The starting design is a 76-residue helical minibinder, and the modelling finds no reliable position for it on its target, a stress-response A/B barrel domain-containing protein from Actinomycetes. All structures and changes in binding described here come from computation, not experiment.

Target sequence: MTIRHIVLFKLKSGIEPDDPRVLSAMAMSRSHGKHIDEIQEWWAGPDVSRRDISYDFAVEGVFADMDAVARYAVHAHHQQGVALWRELATWVVVDLDERFAAQETD

Starting design: MSAREVKREFLREFESIESNVRSLAAELAADGDVAEPESLVSSYRRVMAALRGDDPDQDEAAVRAALRFALRWFAQ

The two are predicted to dock like this:
Amino acid sequence: MTIRHIVLFKLKSGIEPDDPRVLSAMAMSRSHGKHIDEIQEWWAGPDVSRRDISYDFAVEGVFADMDAVARYAVHAHHQQGVALWRELATWVVVDLDERFAAQETD
Amino acid sequence: MSAREVKREFLREFESIESNVRSLAAELAADGDVAEPESLVSSYRRVMAALRGDDPDQDEAAVRAALRFALRWFAQ
Repeated sequence: MTIRHIVLFKLKSGIEPDDPRVLSAMAMSRSHGKHIDEIQEWWAGPDVSRRDISYDFAVEGVFADMDAVARYAVHAHHQQGVALWRELATWVVVDLDERFAAQETD
Repeated sequence: MSAREVKREFLREFESIESNVRSLAAELAADGDVAEPESLVSSYRRVMAALRGDDPDQDEAAVRAALRFALRWFAQ
């Protein structure tokens, strides 16, 4: 079952989006797509809306199955990103069956 | 890829993250969040024992244990 993996990051109180540490963490997360073979598609970017309910950064990936997601999770390159984010943000995750994500495509 | 091959890859990756597991456990203990009957470190050790096991009939079970652990603690 092909998986769409989505993560939303919320910066901790007092940490601004232009903090050099945040910029480094975002760059590391964006680079996972080039370094982790399990990732079939990869998107990462900052929030532009800045609403009270908004998160600050998101990643989205496509994986062959949940085993691939687990190998990605423990991959050393991914763990470097986790280490950077741990001091800066909290995050939430959803893993979707790709069959439900691919709707109105032409 | 066979269950044996996946187990071998999980063993390699899990050995590489031991320091990250210990750091995470220390943070959770400092926050007082780890009141569980089983600690994160104990869970990691149990998965490592399964991944190091020699019984081929246990390969799929070892892989499933590693999967659940990785997704619970290290998915980002």

Each variant is made from the template, meaning the best design so far, and is compared with it.

The first variant changes L to Y at position 24 and Q to I at position 76, and it ranks higher. The binder now has a defined placement. Its last residue, I76, rests against target V82, W85 and W91, while its backbone hydrogen-bonds to target Y72 and H78. Y24, in the first helix, only grazes target R86. Isoleucine plausibly suits this nonpolar patch better than glutamine, though the two mutations are not tested apart. Both enter the template.

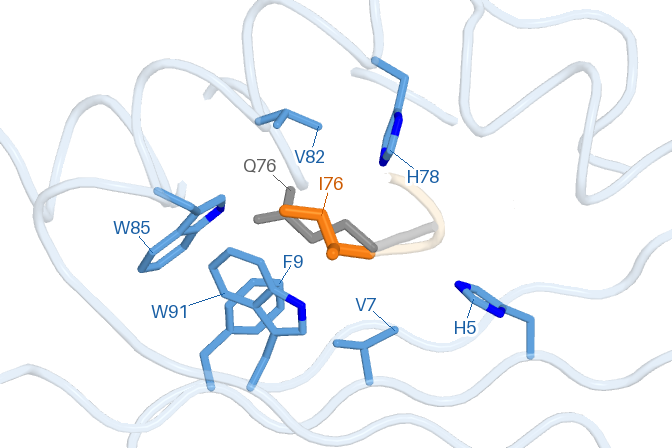
Q to I at position 76 near target V82, W85 and W91, with the old side chain in gray, the new one in orange and target residues in blue. Only one of the repeated predictions is pictured each time, with dashes for its possible hydrogen bonds; a bond that most other predictions lack is treated as absent in the text.

With E to N at position 13 and E to Q at position 27, the modelled interface improves. N13 lies against target V74, as E13 did. E27 formed a salt bridge with target R86 but also sat near the like charge of E87; Q27 stays against R86 and hydrogen-bonds to its backbone. I76 loses touch with target W85. Removing negative charge beside a nonpolar or acidic residue may help at either site. Both mutations are kept.

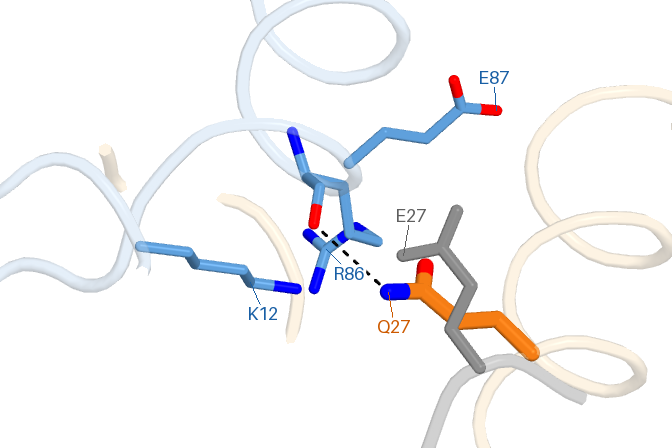
E to Q at position 27, with target K12, R86 and E87.

Changing N to F at position 20 makes the design rank much lower. Binder N20 hydrogen-bonded to both the side chain and the backbone of target Q79, which a phenyl ring cannot do, and the variant has no dependable placement. The template is unchanged.

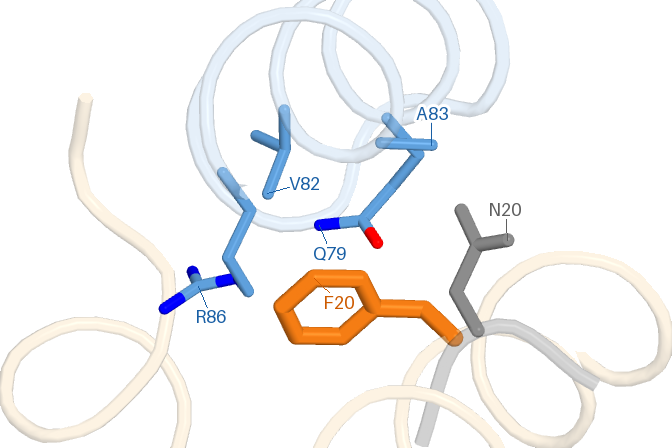
N to F at position 20, laid onto the earlier design's pose, with target Q79, V82, A83 and R86.

The next variant pairs N to L at position 20 with A to G at position 35, and it too ranks far lower. Its position on the target is uncertain. Leucine cannot replace the hydrogen bonds to target Q79. Binder A35 had no consistent target contact, but glycine could loosen the second helix, so either mutation may contribute. Neither is kept.

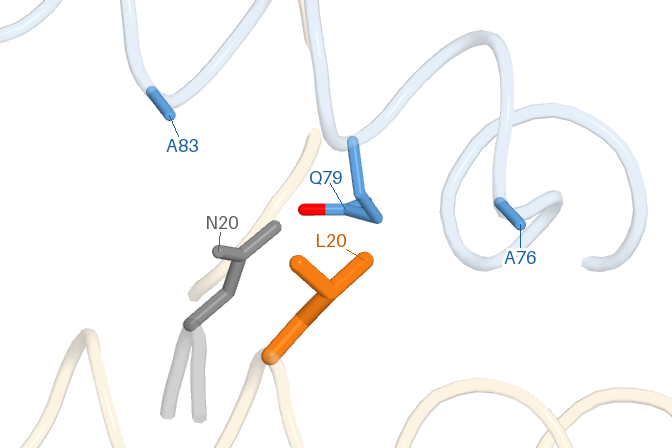
N to L at position 20, with target A76, Q79 and A83.

A to Q at position 70 together with A to I at position 75 makes the modelled interface deteriorate sharply. Binder A70, in the third helix, sat against target A70 and V74, and binder A75, in the tail, brushed target H5, A73 and V93. With larger side chains at both sites, no clear binding mode emerges, perhaps for lack of room. The pair is dropped.

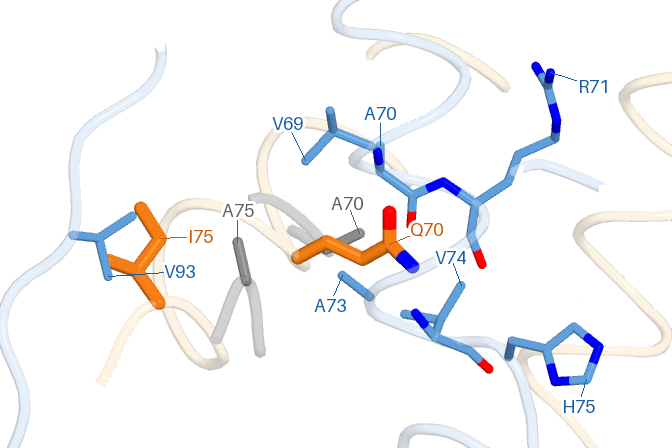
A to I at position 75 and A to Q at position 70, laid onto the earlier design's pose, with target A70, A73, V74 and V93.

For V to R at position 6 with A to G at position 75, the modelled interaction gets stronger. Binder V6 made no lasting contact, whereas R6 forms a salt bridge with target D67. G75 keeps the light contacts of the alanine. Elsewhere, binder F10 leaves target V74, and N20 and Q27 lose their hydrogen bonds to the target backbone. The charge pair is a likely benefit, but a more flexible tail could also matter. This variant becomes the template.

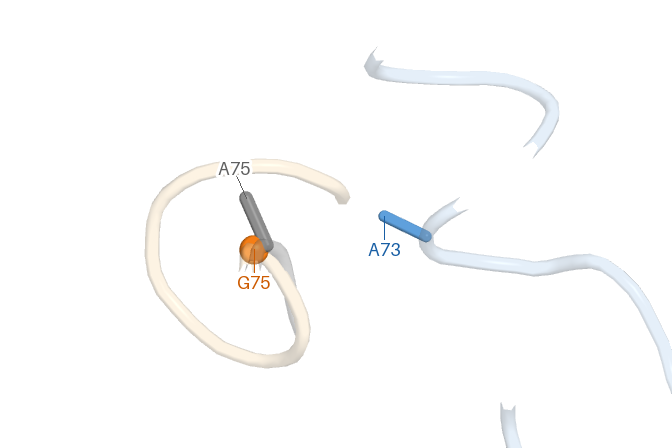
A to G at position 75, with target A73.

Combining F to Y at position 14 with N to L at position 20 gives a much lower rank. Binder F14 lay against target V74, and N20 by now only skimmed Q79; the variant cannot be placed with confidence. The added hydroxyl may be unwelcome beside a valine, but the leucine was also present in an earlier setback. Both are discarded.

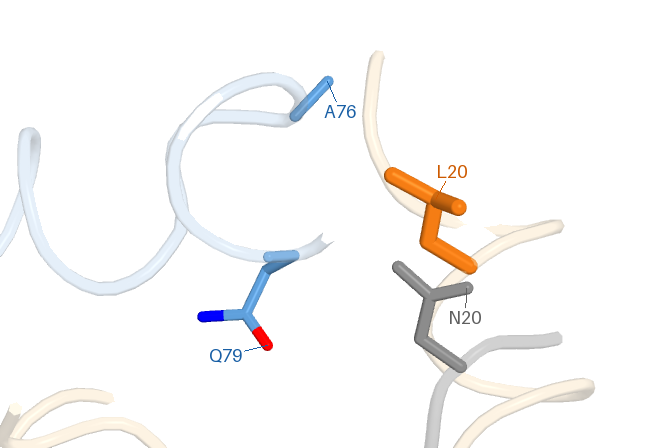
N to L at position 20, with target A76 and Q79.

When N to F at position 20 is tried on the current template, the modelled interaction gets much weaker. This time the ring does settle against target Q79, but binder N13 parts from target V74 and binder L67 from target D67. Since N20 had little contact to lose, the bulkier nonpolar residue may be disturbing the fit nearby. Asparagine stays.

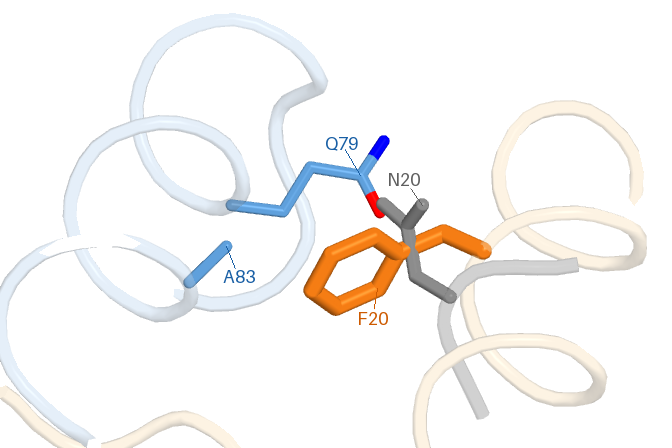
N to F at position 20, with target Q79 and A83.

I to L at position 17 and V to L at position 63 leave the rank about the same. L17 meets target V74 and Q79 just as I17 did, while L63 lacks the faint contact V63 had with target D67. Binder F10 regains target V74 and Q27 its backbone hydrogen bond, but F14 leaves V74, and the salt bridges from binder R6 to target D67 and binder E9 to target R71 disappear. Gains and losses may cancel, and the template stands.

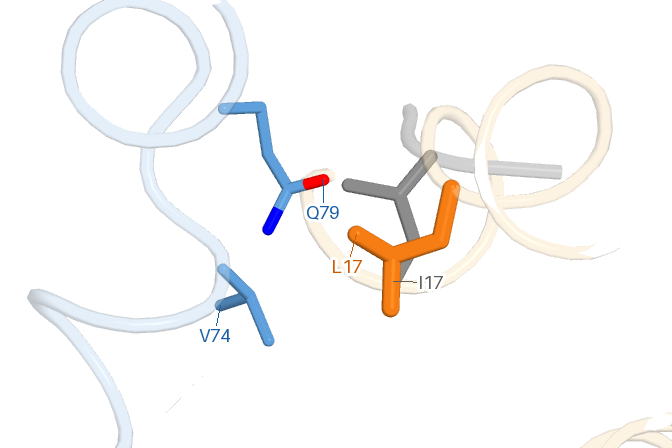
I to L at position 17, with target V74 and Q79.

The modelled interface deteriorates greatly with F to V at position 74. Binder F74 spanned target A73, Q79 and V82. The valine instead touches target V74 and makes a backbone hydrogen bond to Q79. Binder F10, N20 and I76 gain contacts, while Q27 leaves target R86. The additions apparently cannot replace a broad nonpolar ring, and the mutation is not kept.

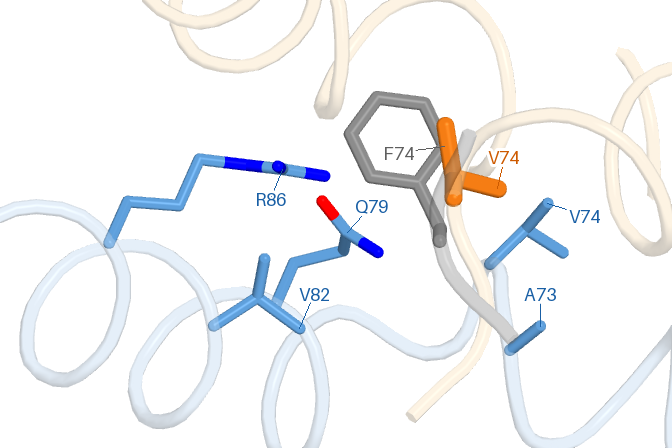
F to V at position 74, with target A73, V74, Q79, V82 and R86.

I to G at position 76 ranks lower. The backbone hydrogen bonds to target Y72 and H78 survive, but the side-chain contacts with target F9, V82 and W91 are gone. This suggests that the isoleucine contributes by filling the nonpolar pocket, and it is retained.

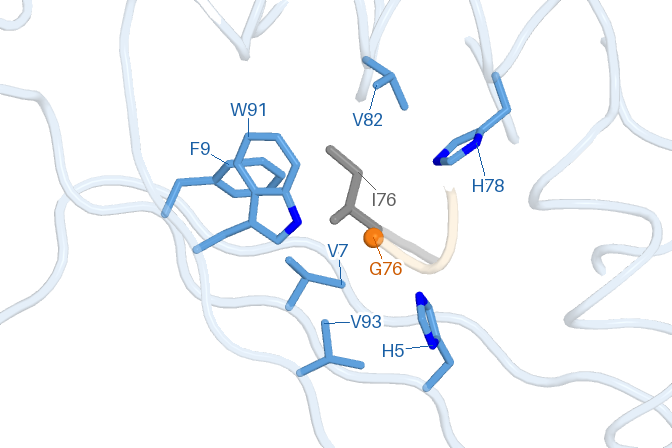
I to G at position 76, with target F9, H78, V82 and W91.

With F to A at position 14, the modelled interaction becomes far weaker. Binder F14 reached target V74, and alanine makes no consistent contact. The ring may also brace the binder's own helices, which would help explain so large an effect. The template keeps F14.

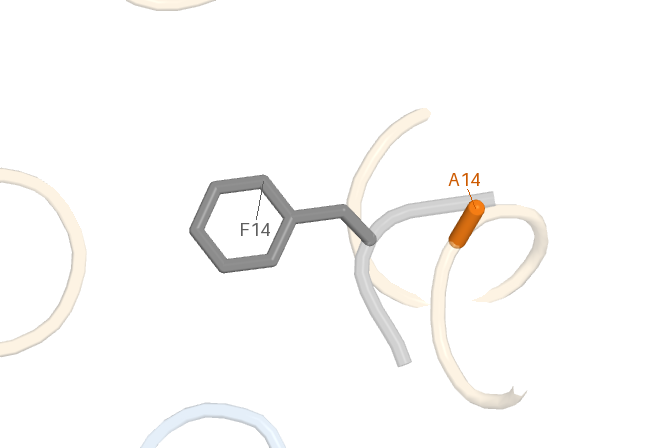
F to A at position 14, with the old binder laid onto the new pose and no target residue near enough to draw.

On its own, A to Q at position 70 ranks much lower. The alanine sat against target A70, whereas the glutamine meets target V74. Binder I76 picks up target W85, but binder F10, F14 and L67 lose target R71, V74 and D67, respectively. A longer, polar side chain seems to disrupt this close approach, so alanine remains.

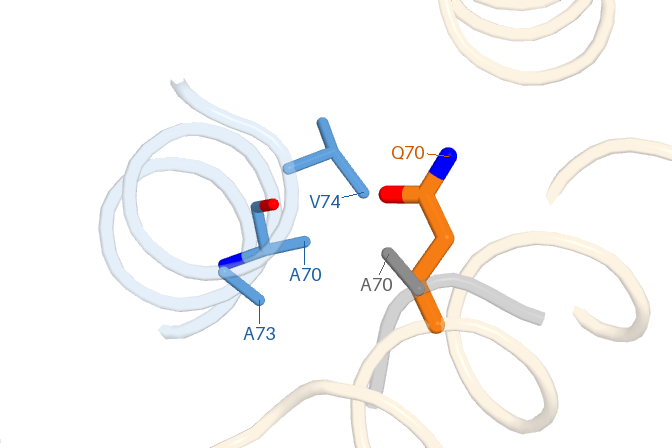
A to Q at position 70, with target A70, A73 and V74.

F to H at position 74 causes a large deterioration of the modelled interface. Histidine gives up the contacts with target A73, Q79 and V82 and only brushes W91. Binder N20 regains a hydrogen bond and F10 shifts from target A70 to V74, but the R6 and E9 salt bridges break. A smaller, more polar ring appears to be no substitute for phenylalanine, and it is rejected.

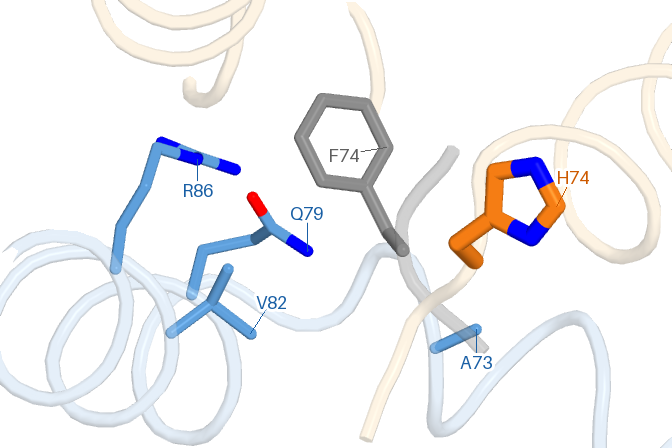
F to H at position 74, with target A73, Q79, V82 and R86.

A variant with L to H at position 67 and G to W at position 75 ranks far below the template. Binder L67 lay against target D67 and A70; H67 touches M66 and A70 and hydrogen-bonds to the M66 backbone. W75 reaches target V93 and D95, hydrogen-bonding to the latter, and binder F10, N13 and I76 also gain contacts. These contacts do not explain the drop, and neither mutation is carried forward.

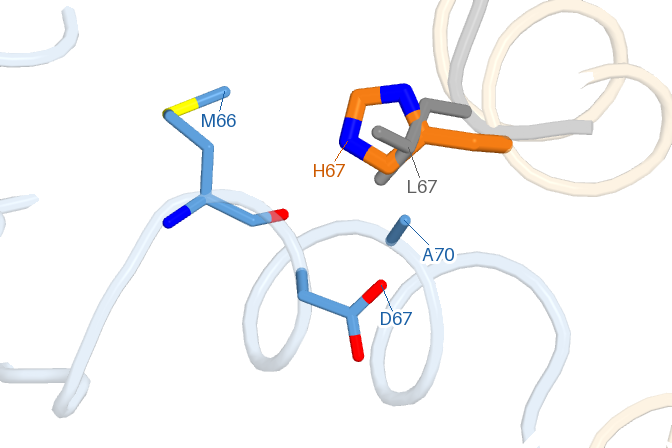
L to H at position 67, with target M66, D67 and A70.

After Q to K at position 27 and I to H at position 76, the modelled interaction gets weaker. K27 trades contact with target R86 for a salt bridge with E87. H76 keeps the backbone hydrogen bonds and target V82 and W91, but touches V7 instead of F9. A polar ring in a nonpolar pocket is a possible cost, though the lysine may share responsibility. The template stays as it is.

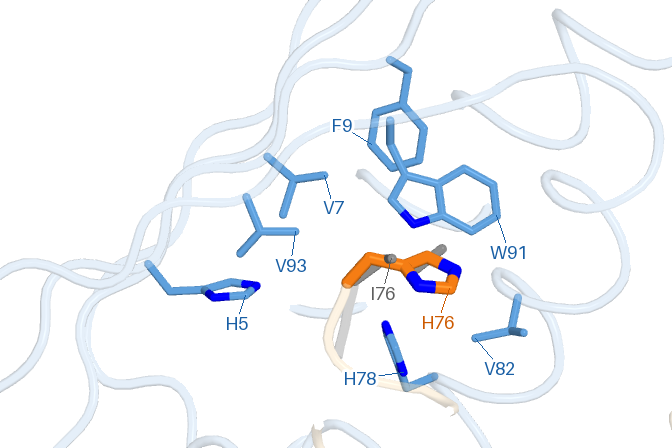
I to H at position 76, with target V7, F9, H78, V82 and W91.

F to R at position 10 with L to E at position 71 sends the rank much lower. Binder F10 covered target D67, A70 and R71, and binder L71 lay against target M66, V69 and A70. With both charged, the binder has no settled placement, probably because burying charge against this largely nonpolar stretch is costly. Both mutations are dropped.

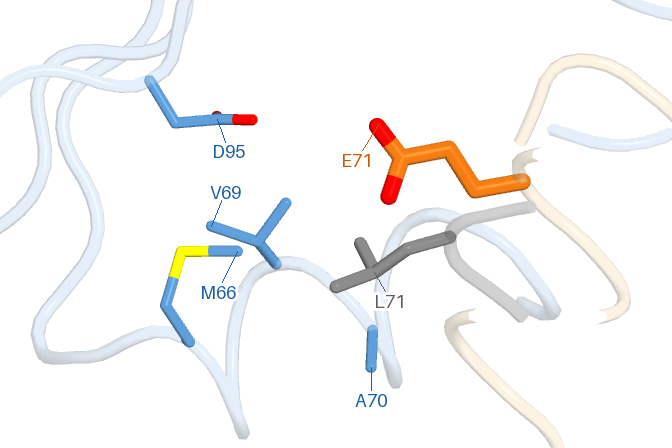
L to E at position 71, laid onto the earlier design's pose, with target M66, V69, A70 and D95.

With E to K at position 9 and F to Y at position 10, the modelled interface improves. K9 still lies against target R71, without the glutamate's salt bridge. Y10 keeps the phenylalanine's contacts, adds target V74, and hydrogen-bonds to the side chain and backbone of target D67. Binder N13 gains a hydrogen bond to the R71 backbone, and binder A70 reaches V74. Adding a hydroxyl while keeping the ring is a plausible source of the gain, though it is not isolated. Both mutations join the template.

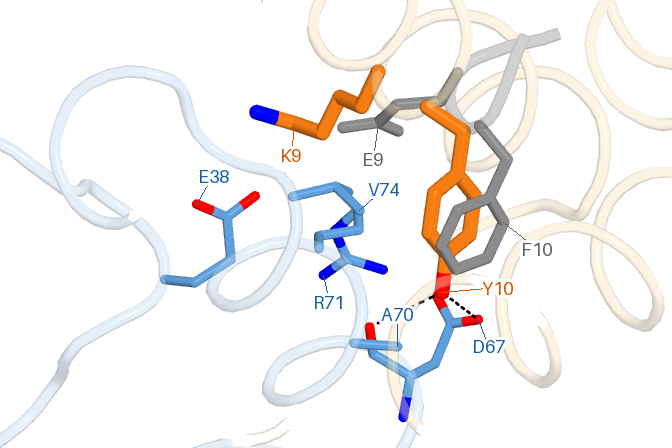
F to Y at position 10 and E to K at position 9, with target E38, D67, A70, R71 and V74.

P to A at position 37 ranks higher. Neither residue has a consistent target contact, so the interface offers no explanation; alanine may simply favor the binder's second helix. The mutation is kept.

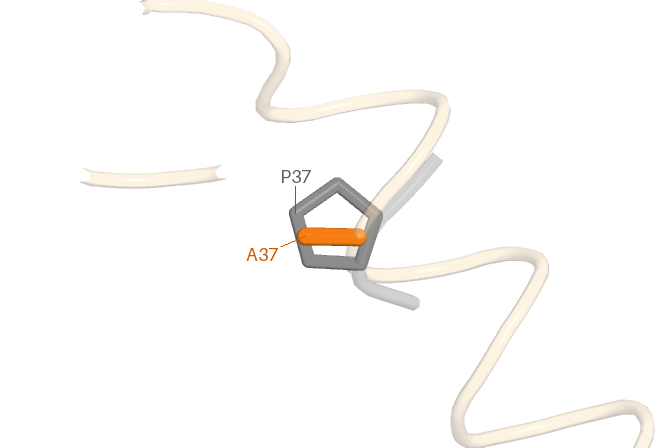
P to A at position 37, with no target residue near enough to draw.

This last variant is the best overall. It ranks far higher than the starting design, and its predicted interface is confident. In this model, binder K9 also forms a salt bridge with target E38.

Final design: MSARERKRKYLRNFESIESNVRSYAAQLAADGDVAEAESLVSSYRRVMAALRGDDPDQDEAAVRAALRFALRWFGI

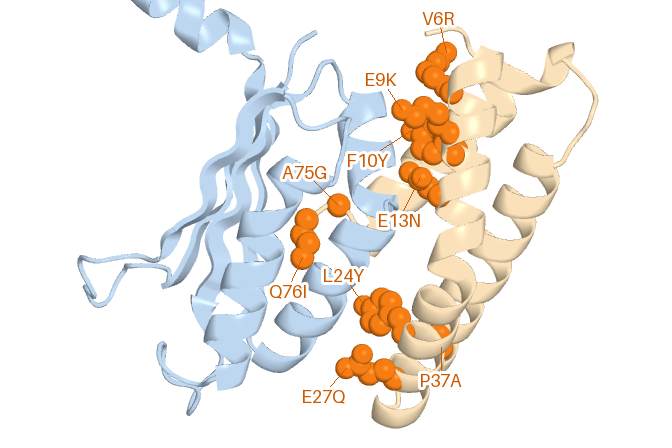
The final complex, with the target in pale blue, the binder in pale orange and side chains that differ from the start as orange spheres.

The predictions favor a binder that lays its first and third helices along target residues M66 to R86 and tucks its tail against the neighboring strands. Binder F14 at target V74, F74 at target A73 and Q79, and I76 at target F9, V82 and W91 call for substantial nonpolar side chains, and the backbone of I76 supplies hydrogen bonds to target H5, Y72 and H78. Binder position 70 is best left as alanine, and position 20 as asparagine rather than a bulky hydrophobe.

With less certainty, because they were changed in pairs, the predictions also favor leucines at binder positions 67 and 71, isoleucine or leucine at 17, and a small residue at 75. Around target D67 and E38, the favored combination is binder R6, K9 and Y10. Avoid shrinking the nonpolar anchors, making them polar or charged, or crowding the close approach to target A70: extra contacts alone do not ensure a stronger predicted interaction.